# Substitutions in a nanobody against a DUF2867 domain-containing protein from Bacteroidota

Target: MKKVIEEKLLLKKHHQNLLNPIDFTDTFSTTNHQDSIKVIAQSIFNYTPKWIDVLFNIRNRIASFIGLKNEIPKDYNNEFRTGGYVGFFKIYNCGDSECILGVNDSHLNFRVIITKETSNYYNIKVTTLVQYNNLKGKIYMSIIKPFHQIIVRRMVSNAFKQKIQR

Starting nanobody (both chains numbered sequentially): QVQLQESGGGLVQAGGSLRLSCAASGRTSNVDFMGWFRQAPGKEREFVAAVNRDGDKTYNADSVKGRFTISRDNAKNTVSLQMNSLKPEDTAVYYCAAIPLLIGGFFFRIYWGQGTQVTVSS

Co-folded model of the target and the binder:
Amino acid sequence: MKKVIEEKLLLKKHHQNLLNPIDFTDTFSTTNHQDSIKVIAQSIFNYTPKWIDVLFNIRNRIASFIGLKNEIPKDYNNEFRTGGYVGFFKIYNCGDSECILGVNDSHLNFRVIITKETSNYYNIKVTTLVQYNNLKGKIYMSIIKPFHQIIVRRMVSNAFKQKIQR
Amino acid sequence: QVQLQESGGGLVQAGGSLRLSCAASGRTSNVDFMGWFRQAPGKEREFVAAVNRDGDKTYNADSVKGRFTISRDNAKNTVSLQMNSLKPEDTAVYYCAAIPLLIGGFFFRIYWGQGTQVTVSS
């Protein structure tokens, strides 16, 4: 039984306007009927595989060539509330069954939608939306896309929990 | 791959000052940001301040703006936090952080120091 699967999901209407346009989307799903959506979100963003350092090395070579730079948001805080952040993703809205996170930068805009369903074995859905803001962002996303799928699968697996025995 | 060693913590009276320092070693070329977080007893670890690789952009939590100044010395591979006008509410373990961050913030890793205690008496 896989802890994490990739799904092809149609976006719900209220998600379709989170970015305009949406240039890339994927969905990875796992099982966790026990934890709150807050704990699930924190588990996803607090776990990073050791081999991610390979991506940072590749990024450093690319960044020195094309001049990519990162920023932390000016309003950064790590409180779990609307306007706070989990990881470096801003919390736009987070209820009991859905959490909408995002980041905007000069190259790419991201949205992450975490949903928790009450049924289904794969009840946690993590959907990524990406908008390209310029050619550098599109090139960067094309290079990291296969690594994105591997890494996000591992991050989502960190939210996995089997049912508690009685 | 990145090792961090904090220093400069201690006991200080309210209104006083302390300067924290953090030396980084290892594969620091991947580090885009260095900074400080703090954790008071019974509370979650919270962001305090950060500085980018070039040292020209700084970020401060609202609770410390105007009182704390972060600076970076790339020649010594160190980051410092000058803490002025200290309040009892600033009492916490202060952790140095080194953050490699991919564009967009989606993929990141935080390397943590072991922490240094800052105690502000009233």

All structures and binding outcomes here were predicted by computer, not measured.

## I103L and F107Y

The CDR3 substitutions I103L and F107Y gave a better predicted binder and became the incumbent. I103 had touched target L68 and Y140, with backbone hydrogen bonds to N70 and Y140. Leucine gave up those bonds and lay against target L108, F110 and Y140. Y107 kept the contact with target I151, exchanged V152 and M155 for I52 and L55, and hydrogen-bonded to H148. Tyrosine plausibly suited a greasy patch bordered by histidine, though either substitution could have supplied the gain.

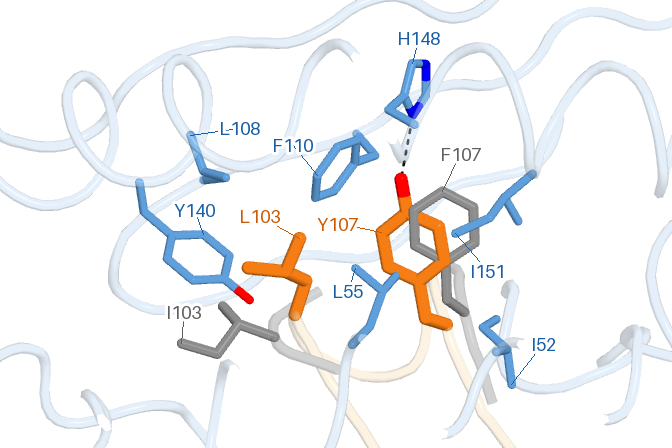
F107Y and I103L near target I52, L108, F110 and H148, with old side chains gray, new ones orange and target residues blue. Throughout, dashed lines are the polar contacts of just the one model drawn; the discussion ignores those that don't recur across predictions.

## N30S and D32G

With N30S and D32G in CDR1, the variant was a much poorer predicted binder and could not be placed reliably. N30 had touched target F56 and hydrogen-bonded to R59 and N60, while D32 formed a salt bridge with R59. Serine has less reach and glycine has no charge, so this helix probably lost its polar partners.

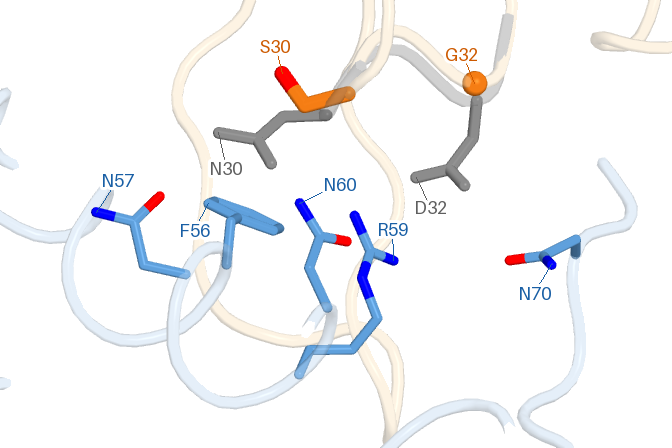
N30S and D32G laid onto the incumbent's pose, near target F56, R59 and N60.

## D32W, Y59E, P100M and G104F

Combining D32W, Y59E, P100M and G104F also produced a much poorer predicted binder, with no dependable pose. The variant removed the acid facing target R59, put a charge where CDR2 had touched target I72, and replaced the proline beside target F56. It also added a ring at G104, whose backbone had bonded to target D105. Any of these could have hurt.

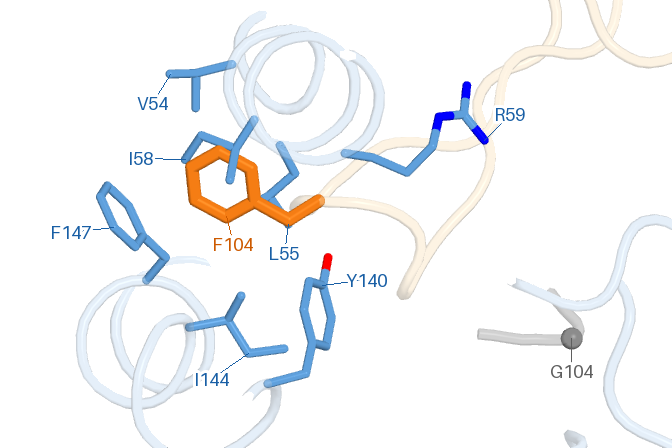
G104F laid onto the incumbent's pose, near target L55, R59 and Y140.

## K57R, L101F and L102G

K57R, L101F and L102G left the nanobody a far poorer predicted binder, its position uncertain. Arginine preserved the charge that had paired with target E71, and phenylalanine kept position 101 hydrophobic beside target F88. The most drastic change was at L102, where glycine removed a side chain that had touched target L55, F56, R59 and Y140.

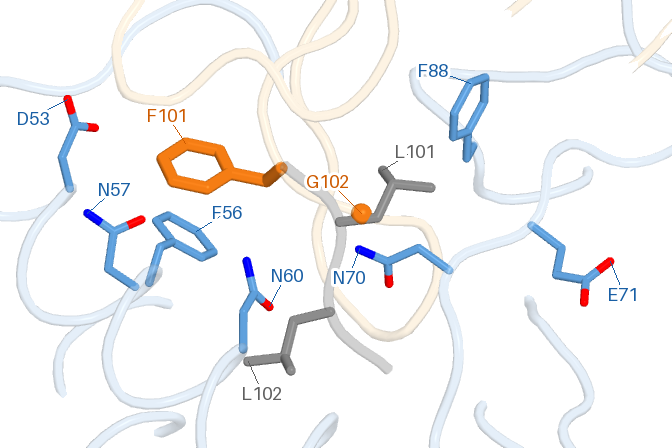
L101F and L102G with target F56, N70 and F88.

## L101F and Y111E

The CDR3 pair L101F and Y111E made a poorer predicted binder. F101 retained the backbone bond to target R59 and the F88 contact, and added N70. Y111 had hydrogen-bonded to target D53, whereas glutamate found no lasting partner and may have been repelled by that acid. Binder R27 and N30 engaged D53 instead. Since F101 was accommodated here, the preceding collapse probably involved its companion substitutions.

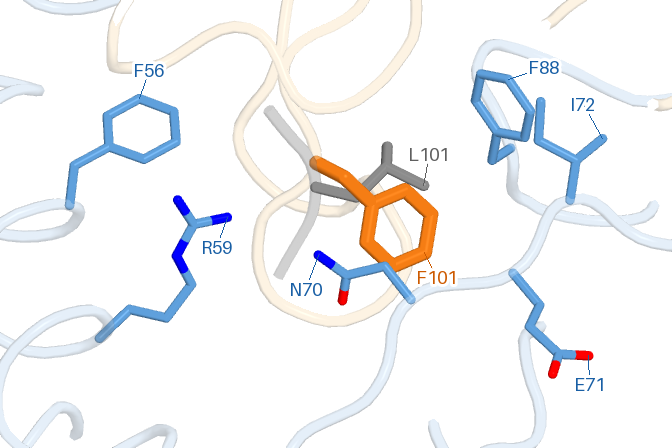
L101F with target R59, N70 and F88.

## K57V, L101I and F106L

A much poorer predicted binder came from K57V, L101I and F106L. Valine lost the salt bridge to target E71, while I101 reproduced leucine's contacts. F106 had sat among target F89, V103, F110, T128 and H148, but leucine reached only F89 and F110, perhaps underfilling that largely strand-lined pocket. Binder G104 also lost its bond to target D105.

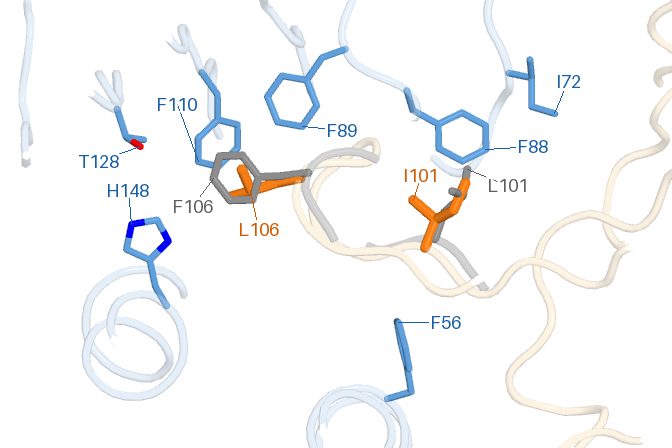
L101I and F106L with target F88, F89, F110 and H148.

## Y59P, L103R, F106Y and F108W

The variant carrying Y59P, L103R, F106Y and F108W was a far poorer predicted binder and had no trustworthy pose. Arginine brought charge to the hydrophobic site at target L108 and F110, and tyrosine added a hydroxyl in the neighbouring pocket. Proline removed the ring touching target I72, and tryptophan added bulk by target G87 and F88. Their effects could not be separated.

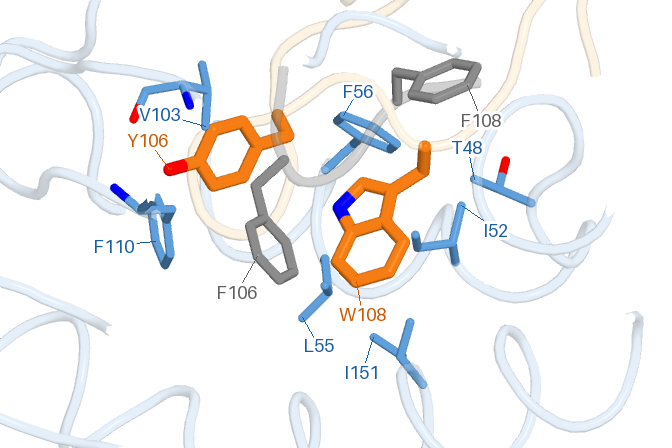
F108W and F106Y laid onto the incumbent's pose, near target T48, V103 and F110.

## L103Y and F106I

L103Y with F106I yielded a much poorer predicted binder. Y103 touched only target L108, losing F110 and Y140, and I106 touched only target F89 and F110. The salt bridge from binder R109 to target D53 disappeared too. Both new side chains were largely hydrophobic, so shape appeared to matter as well.

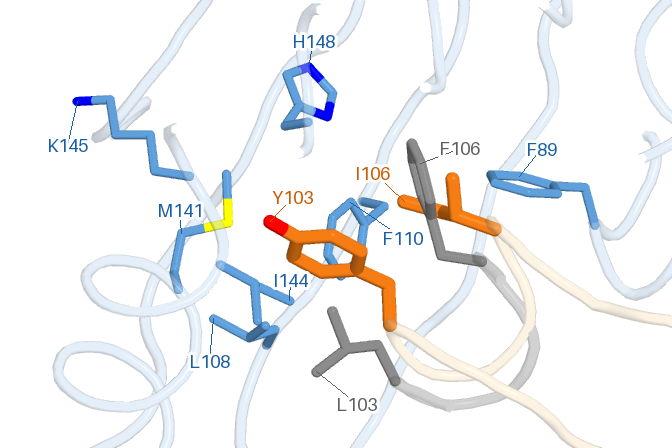
L103Y and F106I with target F89, L108, F110 and H148.

## V31I, L103I, Y107F and F108Q

V31I, L103I, Y107F and F108Q amounted to a poorer predicted binder, in a shifted pose. The two reversions moved I103 back to target L68 and Y140 and sent F107 to target F45 and M155, without the H148 hydrogen bond. Q108 still touched target F88 and bonded to its backbone, while CDR1 position 31 stayed clear of the target. Undoing the earlier gain was a likely cause.

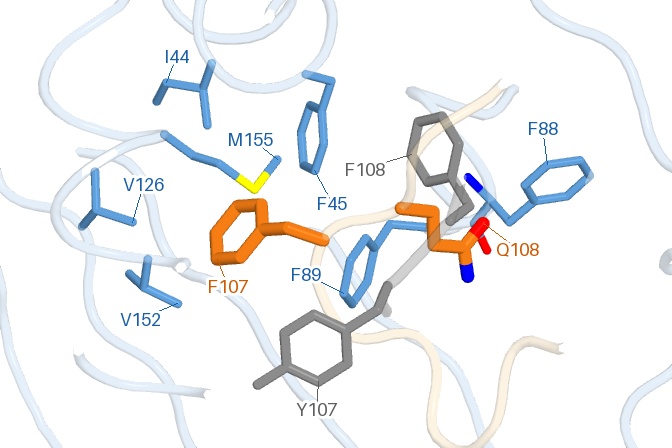
Y107F and F108Q with target F45, F88 and M155.

## L103I and Y107L

Pairing L103I with Y107L likewise gave a poorer predicted binder. Isoleucine again lay by target L68 and Y140 and missed L108 and F110, perhaps because it branches closer to the backbone. L107 kept target I52 and I151 but lost L55 and could not hydrogen-bond to H148.

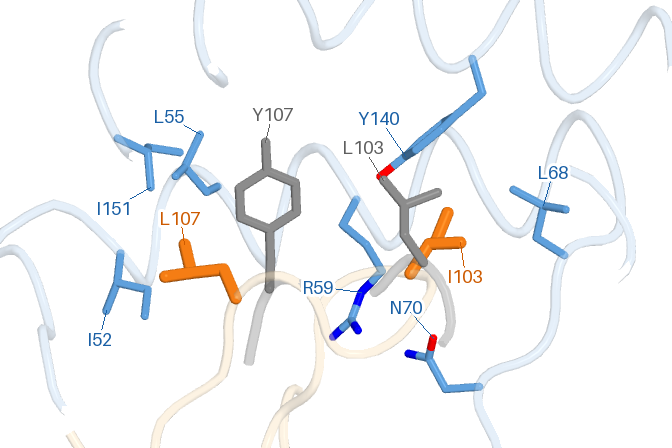
Y107L and L103I with target I52, L68, Y140 and I151.

## Y59H, L103A, G105D and F106K

After Y59H, L103A, G105D and F106K, the nanobody was a far poorer predicted binder with no credible placement. Histidine changed the ring facing target I72, and alanine cut back the side chain facing target L108 and F110. G105 had only grazed target F88, F89 and V103, and F106 had occupied the adjoining pocket. Burying charges at those positions was probably costly.

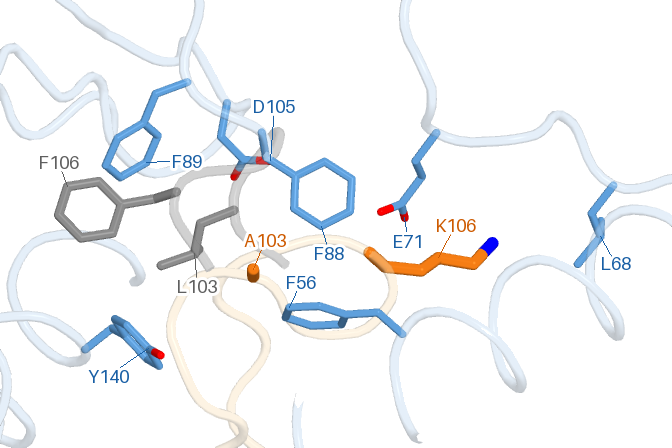
L103A and F106K with target F88, F89 and Y140.

## L101M, F106M and I110W

The CDR3 set L101M, F106M and I110W was a better predicted binder and became the new incumbent. M101 kept the backbone bond to target R59 and the F88 contact while adding N70. M106 touched target F89, F110 and H148, reaching the histidine that leucine and isoleucine had missed, perhaps through its longer, flexible chain. I110 had made no persistent contact, but tryptophan reached target F88. That added aromatic contact may have helped, although no substitution was isolated.

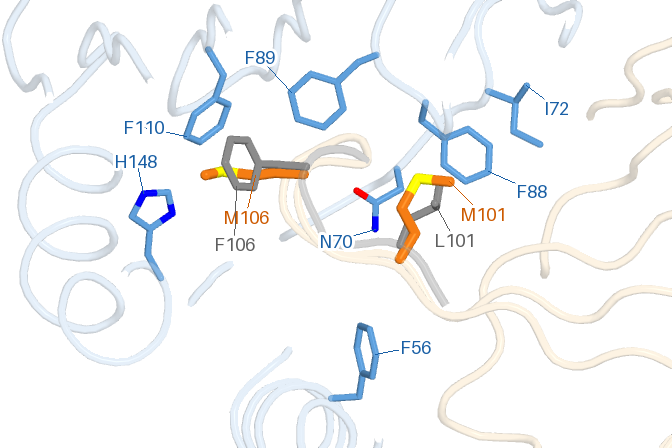
F106M and L101M with target N70, F88, F89, F110 and H148.

## M34T and P100S

With M34T in CDR1 and P100S in CDR3, the variant was about as good a predicted binder as the incumbent, which stayed. Neither residue at position 34 engaged the target. S100 touched target F56 as proline had, suggesting that the proline ring was dispensable.

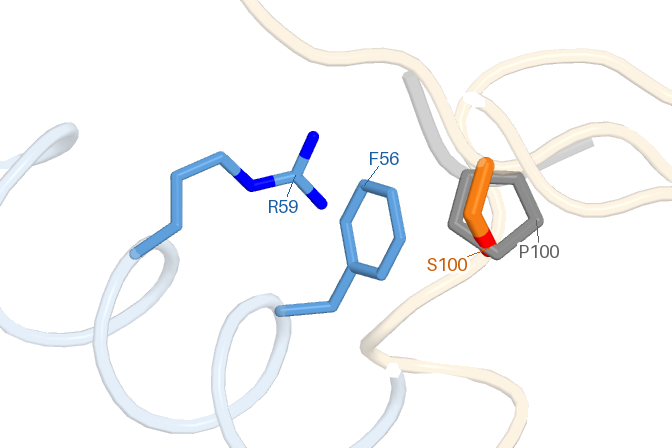
P100S with target F56 and R59.

## T58A, L102I, G104D and R109H

T58A, L102I, G104D and R109H resulted in a much poorer predicted binder. Position 58 stayed off the interface, and H109 only brushed the target around T48. I102 left target F56 and R59 for N70 and F88. D104 formed a salt bridge with target R59 and hydrogen-bonded to Y140, but binder D32 lost its own bridge to R59, and N30 lost target F56 and N60. The new acid may have competed with CDR1 for the arginine.

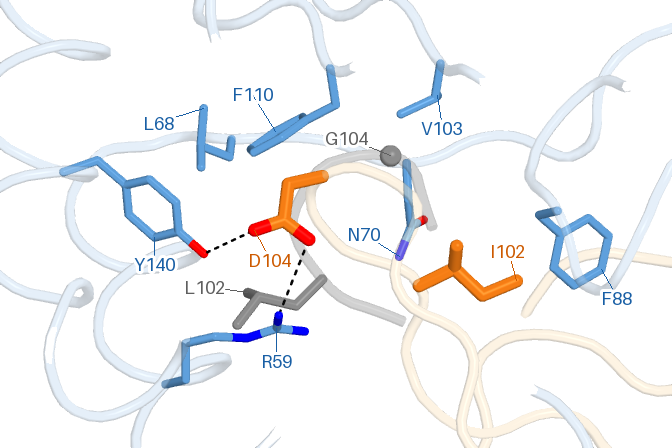
L102I and G104D with target R59, N70, F88 and Y140.

## S29F, L103I and Y107D

S29F, L103I and Y107D made for a far poorer predicted binder and moved the pose. F29 in CDR1 found no stable partner. I103 left target L108 and Y140 for A63, L68 and N70, while D107 abandoned target H148 and I151 for F56 and N60. Binder N30 and D32 lost their hold on that helix. Aspartate probably fitted badly in the mostly hydrophobic site tyrosine had occupied.

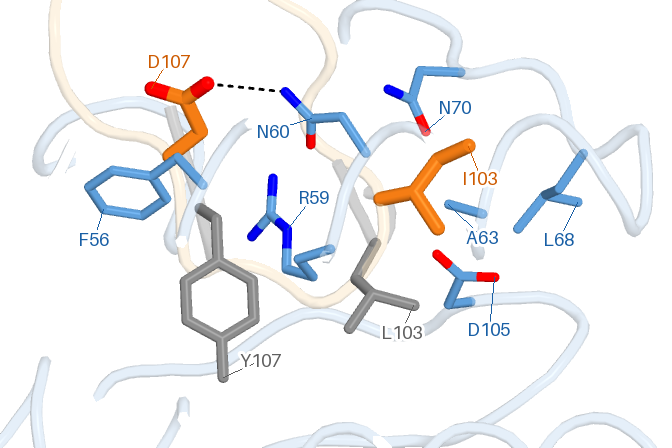
L103I and Y107D with target F56, N60, L68 and N70.

## F33K, M101S, F108Y and Y111N

The combination F33K, M101S, F108Y and Y111N was a much poorer predicted binder, again repositioned. In CDR1, F33 had rested against the target's N70–I72 loop, and lysine kept I72 and bonded to the N70 backbone but lost E71. S101 left target F88 for N60, Y108 hydrogen-bonded to target T48 and D53, and position 111 remained unengaged. The new polar contacts apparently did not compensate for lost packing and the broken salt bridge between binder D32 and target R59.

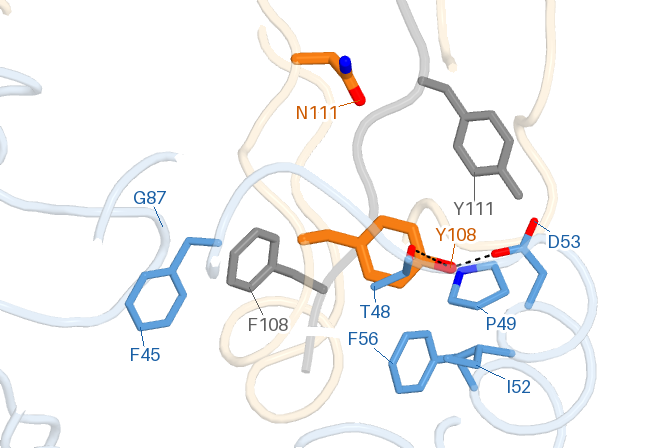
F108Y and Y111N with target T48, D53 and F56.

## K57H, M101T and G105N

Introducing K57H, M101T and G105N gave a far poorer predicted binder whose pose was unresolved. Histidine, usually neutral, was a doubtful partner for target E71. Threonine shortened the side chain that had reached target N70 and F88, and asparagine put a polar group where glycine had skimmed target F88 and F89.

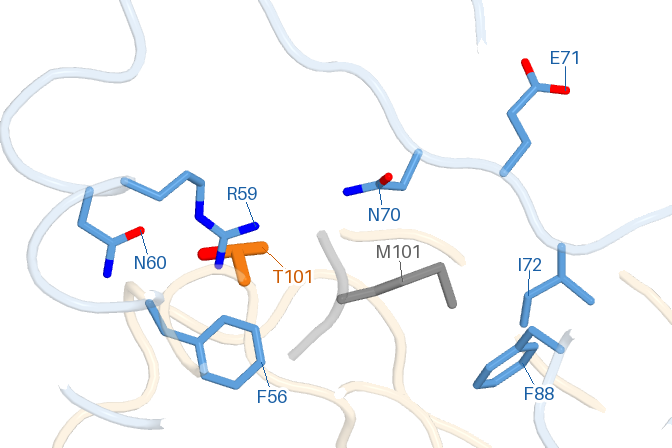
M101T laid onto the incumbent's pose, near target R59, N70 and F88.

## V31I, M34T, P100S and F108A

V31I, M34T, P100S and F108A together were a better predicted binder and replaced the incumbent. Positions 31 and 34 remained out of contact, and S100 still touched target F56. A108 kept the backbone bond to target T48 and touched F88 instead of G87, so that bond needed no ring. Because M34T with P100S had been neutral, the gain probably involved F108A or V31I, but the contacts did not clearly explain it.

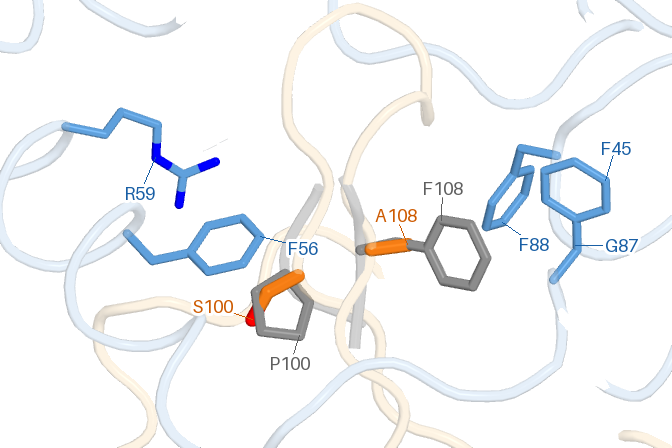
F108A and P100S with target F56, G87 and F88.

## The overall best design

That variant was the best overall, a far better predicted binder than the starting nanobody, with a confidently modelled interface. It carried V31I, M34T, P100S, L101M, I103L, F106M, F107Y, F108A and I110W.

Final sequence: QVQLQESGGGLVQAGGSLRLSCAASGRTSNIDFTGWFRQAPGKEREFVAAVNRDGDKTYNADSVKGRFTISRDNAKNTVSLQMNSLKPEDTAVYYCAAISMLLGGMYARWYWGQGTQVTVSS

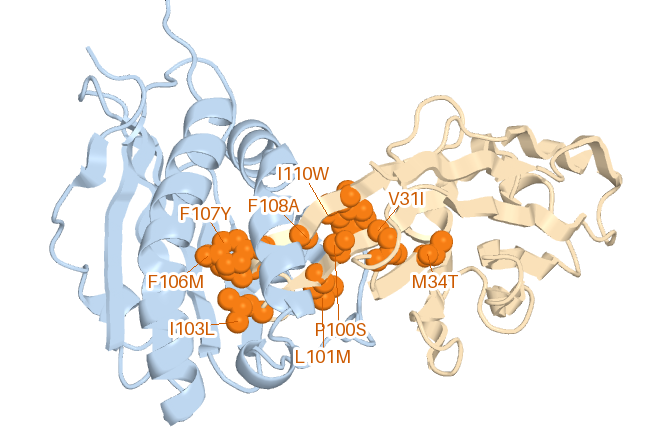
The final complex, with the target pale blue, the binder pale orange and side chains that differ from the start as orange spheres.

## What this target wants from a binder

The predictions favored a largely hydrophobic CDR3 with well-matched shapes: leucine at 102 against target L55, F56 and R59, leucine at 103 against target L108 and F110, and methionine or phenylalanine at 106 against target F89 and F110. At 107 they favored tyrosine, which combined nonpolar contact with a hydrogen bond to target H148. Binder M101 and W110 flanked target F88, while small residues sufficed at 100 and 108.

Around this core, the favored designs kept binder N30 and D32 facing target N60 and R59, and aromatic F33 and Y59 against target I72. In the final model, binder R109 paired with target D53, framework E44 paired with target K38, and framework R45 and F47 held the target loop at Y76 and N78.

The predictions disfavored variants with charges at binder positions 103 through 107, replacements for G104 or G105, leucine or isoleucine at 106, small polar residues at 101, or loss of D32. All were tested alongside other substitutions, so the evidence against each was indirect.